# Shaping a nanobody against a HicA toxin

The target is a type II toxin-antitoxin system HicA family toxin from Thermus thermophilus: MPLRRRGASRHSPALRPRGGPYPVRLPCDLTGEELVQRLARLGYRVERQTGSHVRMTWEGPSGPHAITIPLHRPLKVGTLAGILKAVAEARGIDRKELQQLLDL

The starting binder is a nanobody: QVQLVESGGGMVQPGGSLRLSCAASGFTLRESIMSWVRRAPGKGPEWVSYILRYGGMKIYADSVKGRFTISRDNAKNTLYLQMNSLKPEDTALYYCARIKDGEDKSYIYWGQGTQVTVSS

Backbone model:
């Protein structure tokens, strides 16, 4: 199966965030504001804002999950990857499925 | 004492427009996260829009994006929801909500709501 497009979804297996060497392409131009909008689509609600950071909460089966999104333009790829990992773990899905739900 | 008073609801034909207002007292709008929440018949609450503090970043549910616009007038301490291209599915009781940070949790303050009915 080909990975996603333009440079966003596919490359060498050198990356390994614990699950193996699957190449995962993340956008380098996504803003924190866009991520907040997309997490709201998944049922995260805005809970609080401190400076340029927004805390969002999702009411999951095991209780609430909170995540904080910096409103940077753009988000650093490492920050985005960390947020996606936390959200995927809270929802019990892999990161590829989460990226599809978020249109990433 | 915090109060939120919604107005501007009514009956409108599909394709029409309404502007809801929420007059706030007892706090400064710009310093709080504000939201519009609607409750349609037989459904739970839907958080349709937020406007964040100070810089005013705006967030919309997919169901209303491109049709609704949240805004505020800080001088009048009033929140607005401009609703365009209204559909029967937008029929609901619309609430203004304030999300206030506490020390260990956030609090949500609600108005009484204003009814919007979209029908022929």
């Amino acid at each position: 199966m080909p990975l996603r497009r333009r440079g966003a979804s596919r490359h060498s297996p050198a990356l390994r965030p614990r699950g193996g060497p699957y190449p995962v392409r993340l956008p380098c131009d996504l803003t924190g504001e866009e991520l907040v909008q997309r997490l709201a689509r998944l049922g995260y609600r805005v809970e609080r804002q401190t400076g340029s950071h927004v805390r969002m909460t999702w009411e999951g089966p095991s209780g609430p999950h909170a995540i904080t999104i910096p409103l940077h333009r753009p988000l650093k790829v490492g920050t985005l990857a960390g947020i996606l990992k936390a959200v995927a773990e809270a929802r019990g899905i892999d990161r590829k499925e989460l990226q599809q739900l978020l249109d990433l | 004492q915090v109060q939120l008073v919604e107005s501007g609801g009514g009956m409108v034909q599909p394709g029409g427009s309404l502007r809801l207002s929420c007059a706030a007292s007892g706090f400064t709008l710009r310093e709080s996260i504000m939201s519009w929440v609607r409750r349609a018949p037989g459904k739970g609450p839907e958080w349709v829009s937020y406007i964040l503090r100070y810089g005013g970043m705006k967030i919309y549910a997919d169901s209303v994006k491109g049709r609704f616009t949240i805004s505020r007038d800080n001088a009048k301490n009033t929140l607005y929801l401009q609703m365009n291209s209204l559909k029967p599915e937008d029929t609901a009781l619309y609430y203004c909500a304030r999300i206030k940070d506490g020390e260990d949790k956030s609090y949500i303050y609600w108005g009484q709501g204003t009814q919007v009915t979209v029908s022929s």

Numbering runs sequentially along each chain, without an antibody scheme. The target site combines a helical face (Glu33, Val36, Gln37, Arg41), strand residues (Arg45 through Thr50, Val54, Arg55) and loop residues Leu71 and Arg73. The binder's CDR1 and CDR3 meet the strand around Arg48, while CDR2 and the framework reach both strand and helix.

All structures and binding effects here are computed, and none has been measured. Each candidate is made from the parent sequence, the best design so far, and replaces it only by scoring above it.

## 1. Lys58

What does K58T do in CDR2? The candidate scores about level with the parent sequence, so lysine stays. Both side chains only graze target Gln37, which suggests that little depends on either.

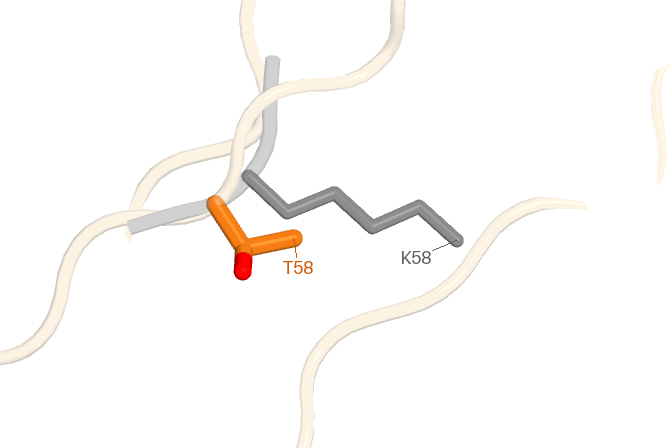
K58T, with the old side chain gray and the new one orange; target residues, blue in other close-ups, are too distant to appear. Throughout, dashed lines are the polar contacts of just the one model drawn; the text goes by what most predictions agree on, which may be fewer bonds.

## 2. Met57

How does M57N fare next door? It gives a better predicted binder and is carried forward. Methionine rests against target Glu33 and Val36, whereas asparagine hydrogen-bonds to Glu33 and touches Leu71. A hydrogen-bond donor plausibly suits that carboxylate better. Nearby, binder Asp62 replaces the Tyr60 backbone in bonding to target Gln37.

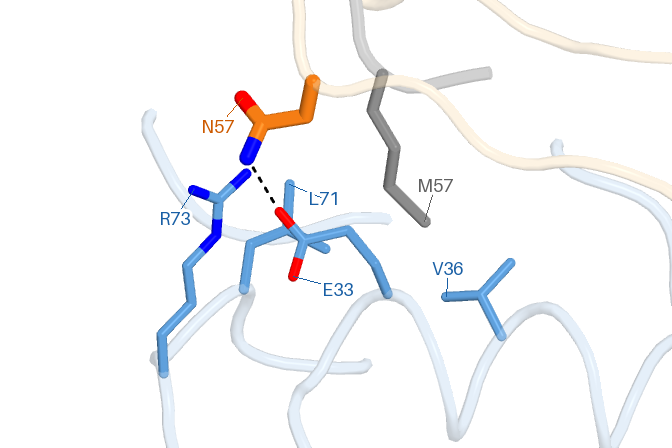
M57N with target Glu33, Val36, Leu71 and Arg73.

## 3. Gly102

What follows from G102D in CDR3? It is predicted to destabilize the complex greatly. Glycine only brushes target Arg48, and the candidate cannot be placed reliably, so contacts offer no explanation. The loop may need glycine's backbone freedom.

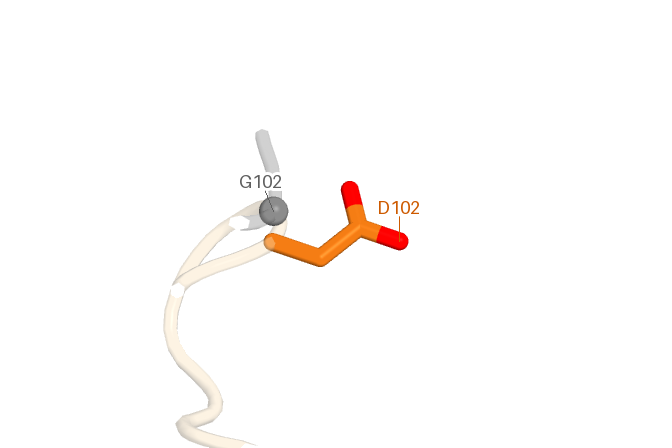
G102D laid onto the parent's pose, with no target residue near enough to draw.

## 4. Tyr50

What about a smaller hydroxyl side chain in CDR2, Y50T? This scores far below the parent sequence. Tyrosine lies against target Val46 and hydrogen-bonds to its backbone. Threonine is probably too short to do both, and no dependable binding arrangement emerges.

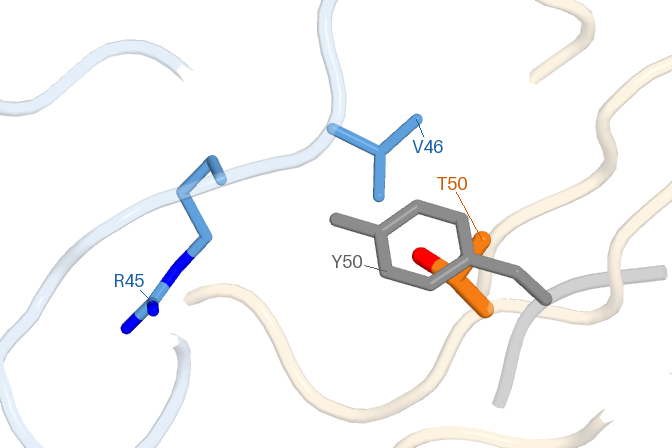
Y50T with target Arg45 and Val46.

## 5. Tyr50

And if the position stays aromatic, as in Y50H? The result is a much poorer predicted binder, with uncertain placement. Histidine has a ring and can donate a hydrogen bond, but presumably lacks tyrosine's reach toward the backbone of target Val46.

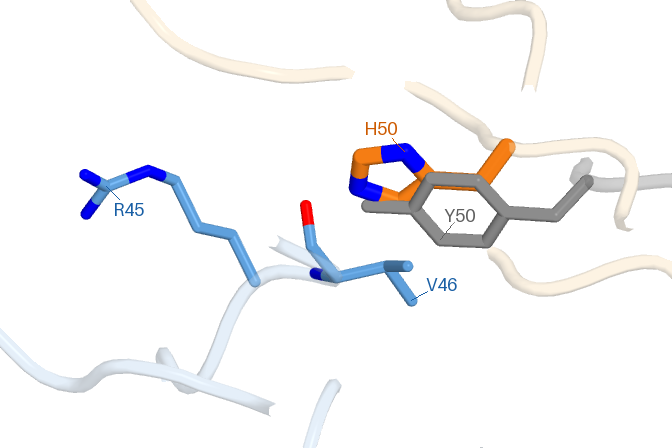
Y50H beside target Arg45 and Val46.

## 6. Arg30 and Asn57

Where does R30S/N57L land? It scores below the parent sequence. Binder position 30 has no lasting target contact either way. Leucine still touches target Glu33 but cannot hydrogen-bond to it, and binder Asp62 loses its bonds to target Gln37 and Arg41, although binder Tyr60 regains its own. These polar losses are a likely cause, but the substitutions are not separated.

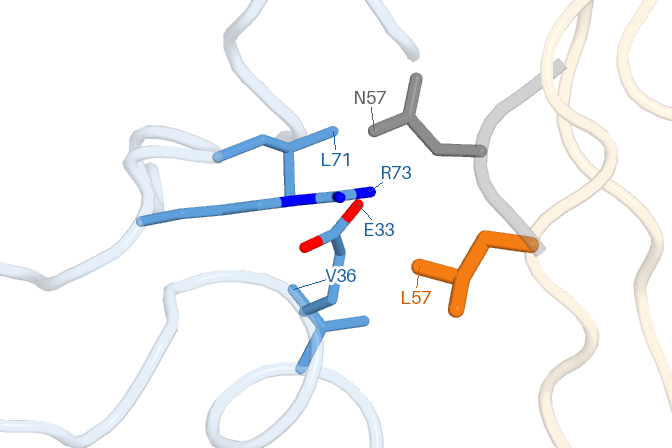
N57L with target Glu33, Val36, Leu71 and Arg73.

## 7. Asn57 and Asp104

What should we expect of N57I/D104N? The pair is predicted to destabilize the complex substantially. Isoleucine contacts target Glu33 without a hydrogen bond, and binder residue 104 goes from a backbone hydrogen bond with target Arg48 to a glancing touch. Either loss could contribute.

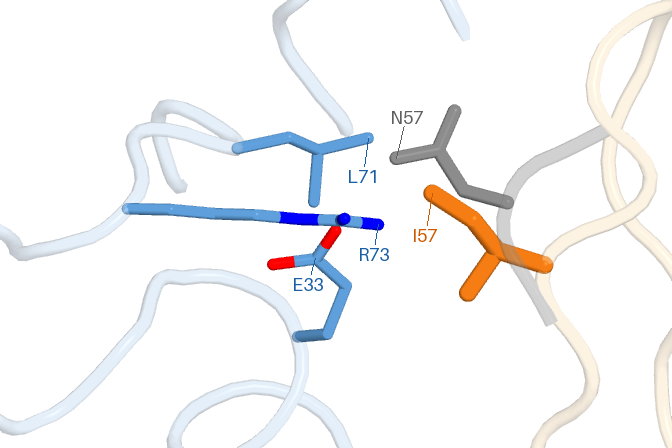
N57I with target Glu33, Leu71 and Arg73.

## 8. Asp101 and Lys105

What happens when D101T/K105D rearranges the charges in CDR3? The candidate scores far below its parent. Binder Asp101 ordinarily rests on target Arg48, which binder Lys105 only skims. Moving the acid may spoil a favorable pairing, though no trustworthy pose is available to show it.

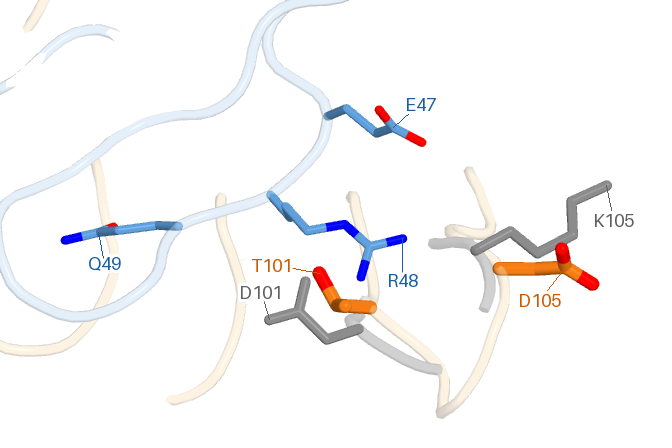
D101T/K105D with target Glu47, Arg48 and Gln49.

## 9. Ile33 and Asp101

How do the larger side chains of I33F/D101E fare? They make a far poorer predicted binder. In the parent sequence, binder Ile33 nestles against target Val46, Arg48 and Gln49, with binder Asp101 also on Arg48. Crowding is plausible, but the new contacts are unresolved and neither substitution can be singled out.

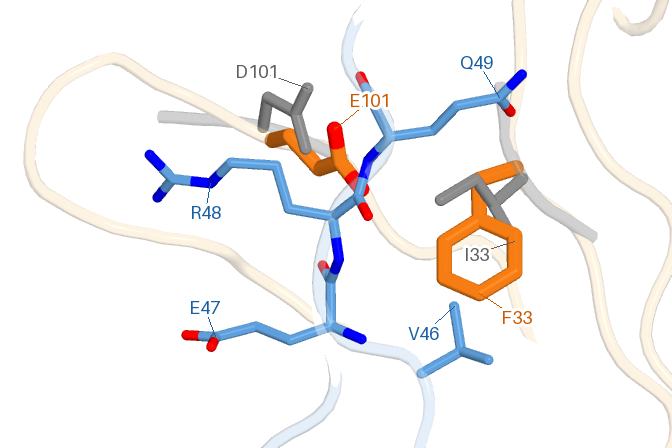
I33F/D101E laid onto the parent's pose, with target Val46 through Gln49.

## 10. Tyr50 and Arg53

What comes of Y50P/R53Y in CDR2? A large destabilization is predicted, with no settled pose. Proline cannot supply tyrosine's hydrogen bond to target Val46. Binder Arg53 bonds to target Gln49 through both backbone and side chain, so two attachments to the strand are at risk together.

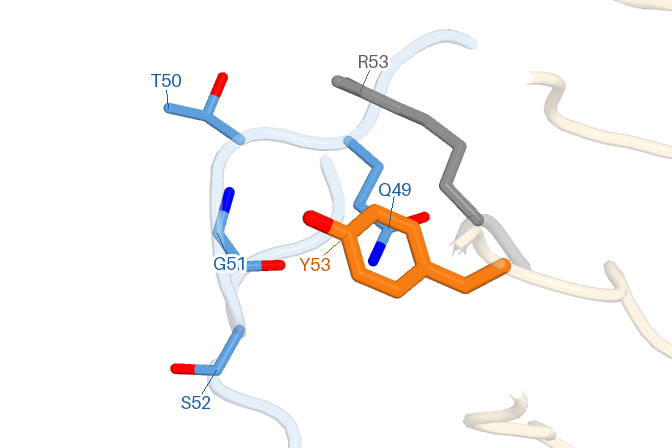
R53Y laid onto the parent's pose, with target Gln49 through Ser52.

## 11. Ile33

What does I33D do by adding an acid to CDR1? It scores far below the parent sequence. Target Arg48 might seem a natural partner, but isoleucine also covers Val46 and Gln49. Burying a charge there is probably costly, although the candidate's placement is uncertain.

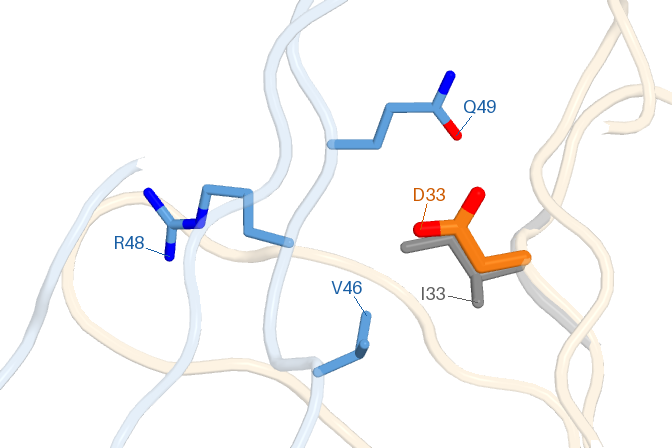
I33D laid onto the parent's pose, with target Val46, Arg48 and Gln49.

## 12. Tyr107

Does Y107R in CDR3 make a difference? It scores above the parent sequence and is kept alongside M57N. Neither residue touches the target consistently, and binder Trp47 loses a contact with target Ala40. The contacts do not explain the gain.

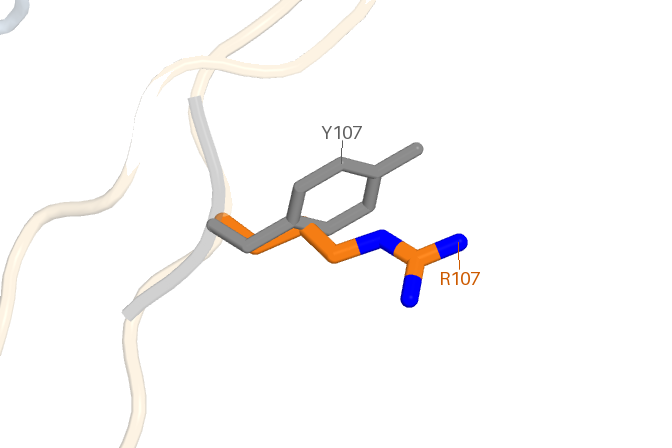
Y107R, with no target residue near enough to draw.

## 13. Asp101

How does the same loop respond to D101P? The candidate is a poorer predicted binder. Proline keeps aspartate's contact with target Arg48, so the cost may lie in the missing negative charge or a more constrained backbone.

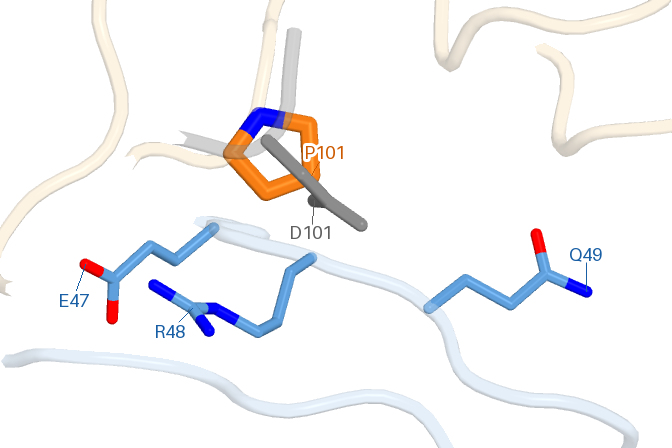
D101P with target Glu47, Arg48 and Gln49.

## 14. Lys105 and Ser106

Which way does K105E/S106R go? It is predicted to destabilize the complex strongly. Binder residue 105 loses its faint contacts with the strand. Arg106 still leans on target Glu47, but lacks serine's hydrogen bond to that backbone and brings positive charge near target Arg45. Both the lost bond and repulsion may matter, though neither substitution is tested alone.

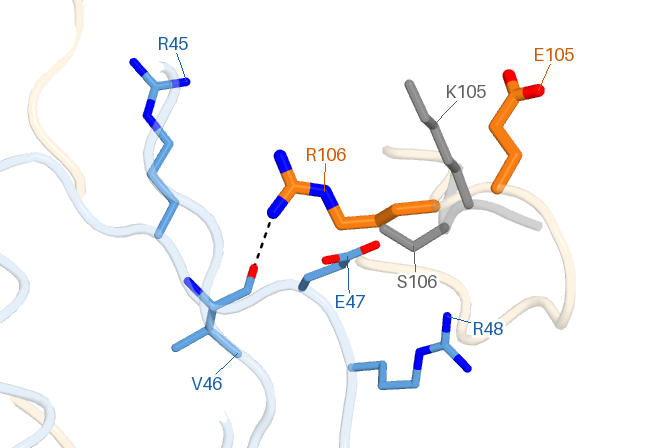
K105E/S106R with target Arg45 through Arg48.

## 15. Tyr54 and Asn57

What is the effect of Y54G/N57R? The pair is predicted to stabilize the complex, and both substitutions join the parent sequence. Binder position 54 has no persistent target contact before or after. Arg57 turns the hydrogen bond with target Glu33 into a salt bridge and bonds to the backbone of Leu71, which may outweigh its nearness to target Arg73. Binder Leu52 also gains contact with target Val54, while binder Ile33 leaves target Val46. Arginine offers the visible explanation, but glycine may contribute by letting the loop adjust.

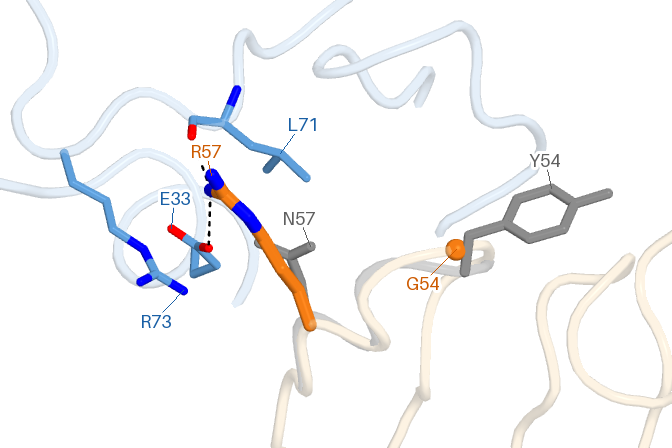
Y54G/N57R with target Glu33, Leu71 and Arg73.

## 16. Tyr50 and Gly102

How does Y50D/G102A compare? It scores far below the parent sequence and yields no reliable pose. Binder Tyr50 holds target Val46, and the backbone of binder Gly102 by now hydrogen-bonds to target Arg48. Both positions have proved sensitive on their own, so either substitution could be responsible.

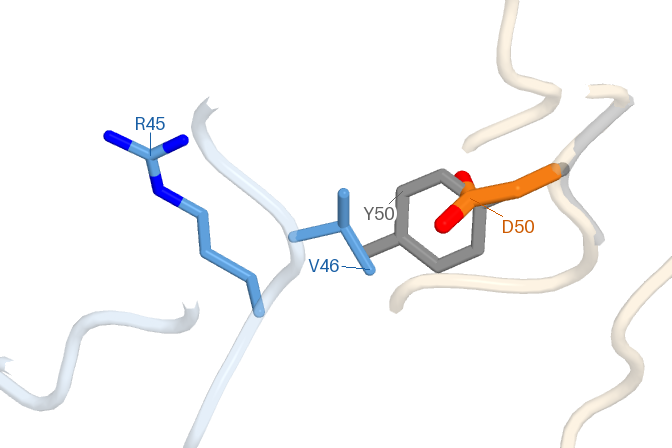
Y50D laid onto the parent's pose, with target Arg45 and Val46.

## 17. Tyr50

What about a larger ring, Y50W? This is a much poorer predicted binder. Tryptophan keeps contact with target Val46 and reaches Ala40, but the hydrogen bond to the Val46 backbone disappears. Binder Lys65 also trades a hydrogen bond with target Gln37 for a salt bridge with Glu34. Extra surface apparently cannot replace a well-placed hydroxyl.

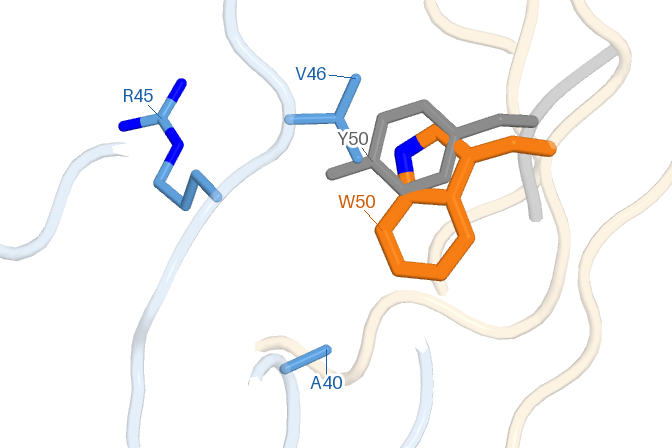
Y50W with target Ala40, Arg45 and Val46.

## What the target asks of a binder

The best design is candidate 15, which carries Y54G/M57R/Y107R relative to the start and scores far above it: QVQLVESGGGMVQPGGSLRLSCAASGFTLRESIMSWVRRAPGKGPEWVSYILRGGGRKIYADSVKGRFTISRDNAKNTLYLQMNSLKPEDTALYYCARIKDGEDKSRIYWGQGTQVTVSS

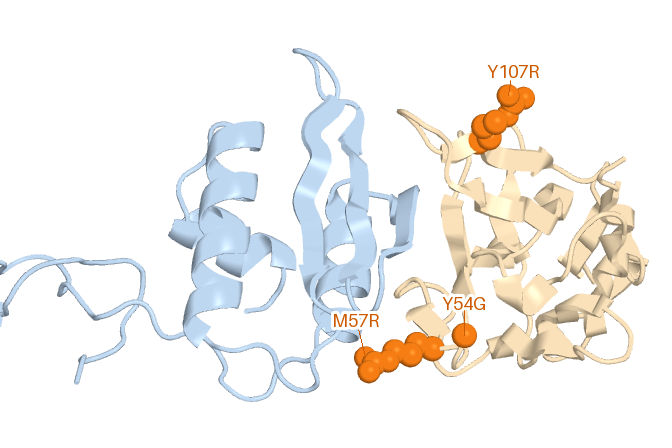
The final complex, with the target pale blue, the binder pale orange and the changed side chains of Y54G/M57R/Y107R as orange spheres.

The predictions favor a binder that grips the target strand through hydrogen bonds involving backbone atoms. Binder Tyr50 bonds to target Val46, and every replacement tried scores far lower. Binder Ser106 bonds to target Glu47, binder Gly102 and Asp104 to target Arg48, and binder Arg53 to target Gln49. Around Arg48, the favored binder residues are a nonpolar Ile33, an acidic Asp101 and a flexible Gly102. The case for keeping Arg53, Asp104 and Ser106 rests on their contacts and on paired substitutions.

Along the helix, the predictions favor complementary polar groups: a hydrogen-bond donor or positive charge at binder position 57 for target Glu33, and binder Asp62 for target Gln37 and Arg41. Binder Arg107 is also favored, for reasons the contacts leave open. They argue against nonpolar side chains at binder position 57, an acid at 33 or 102, proline at 101 and, more tentatively, added positive charge near target Arg45.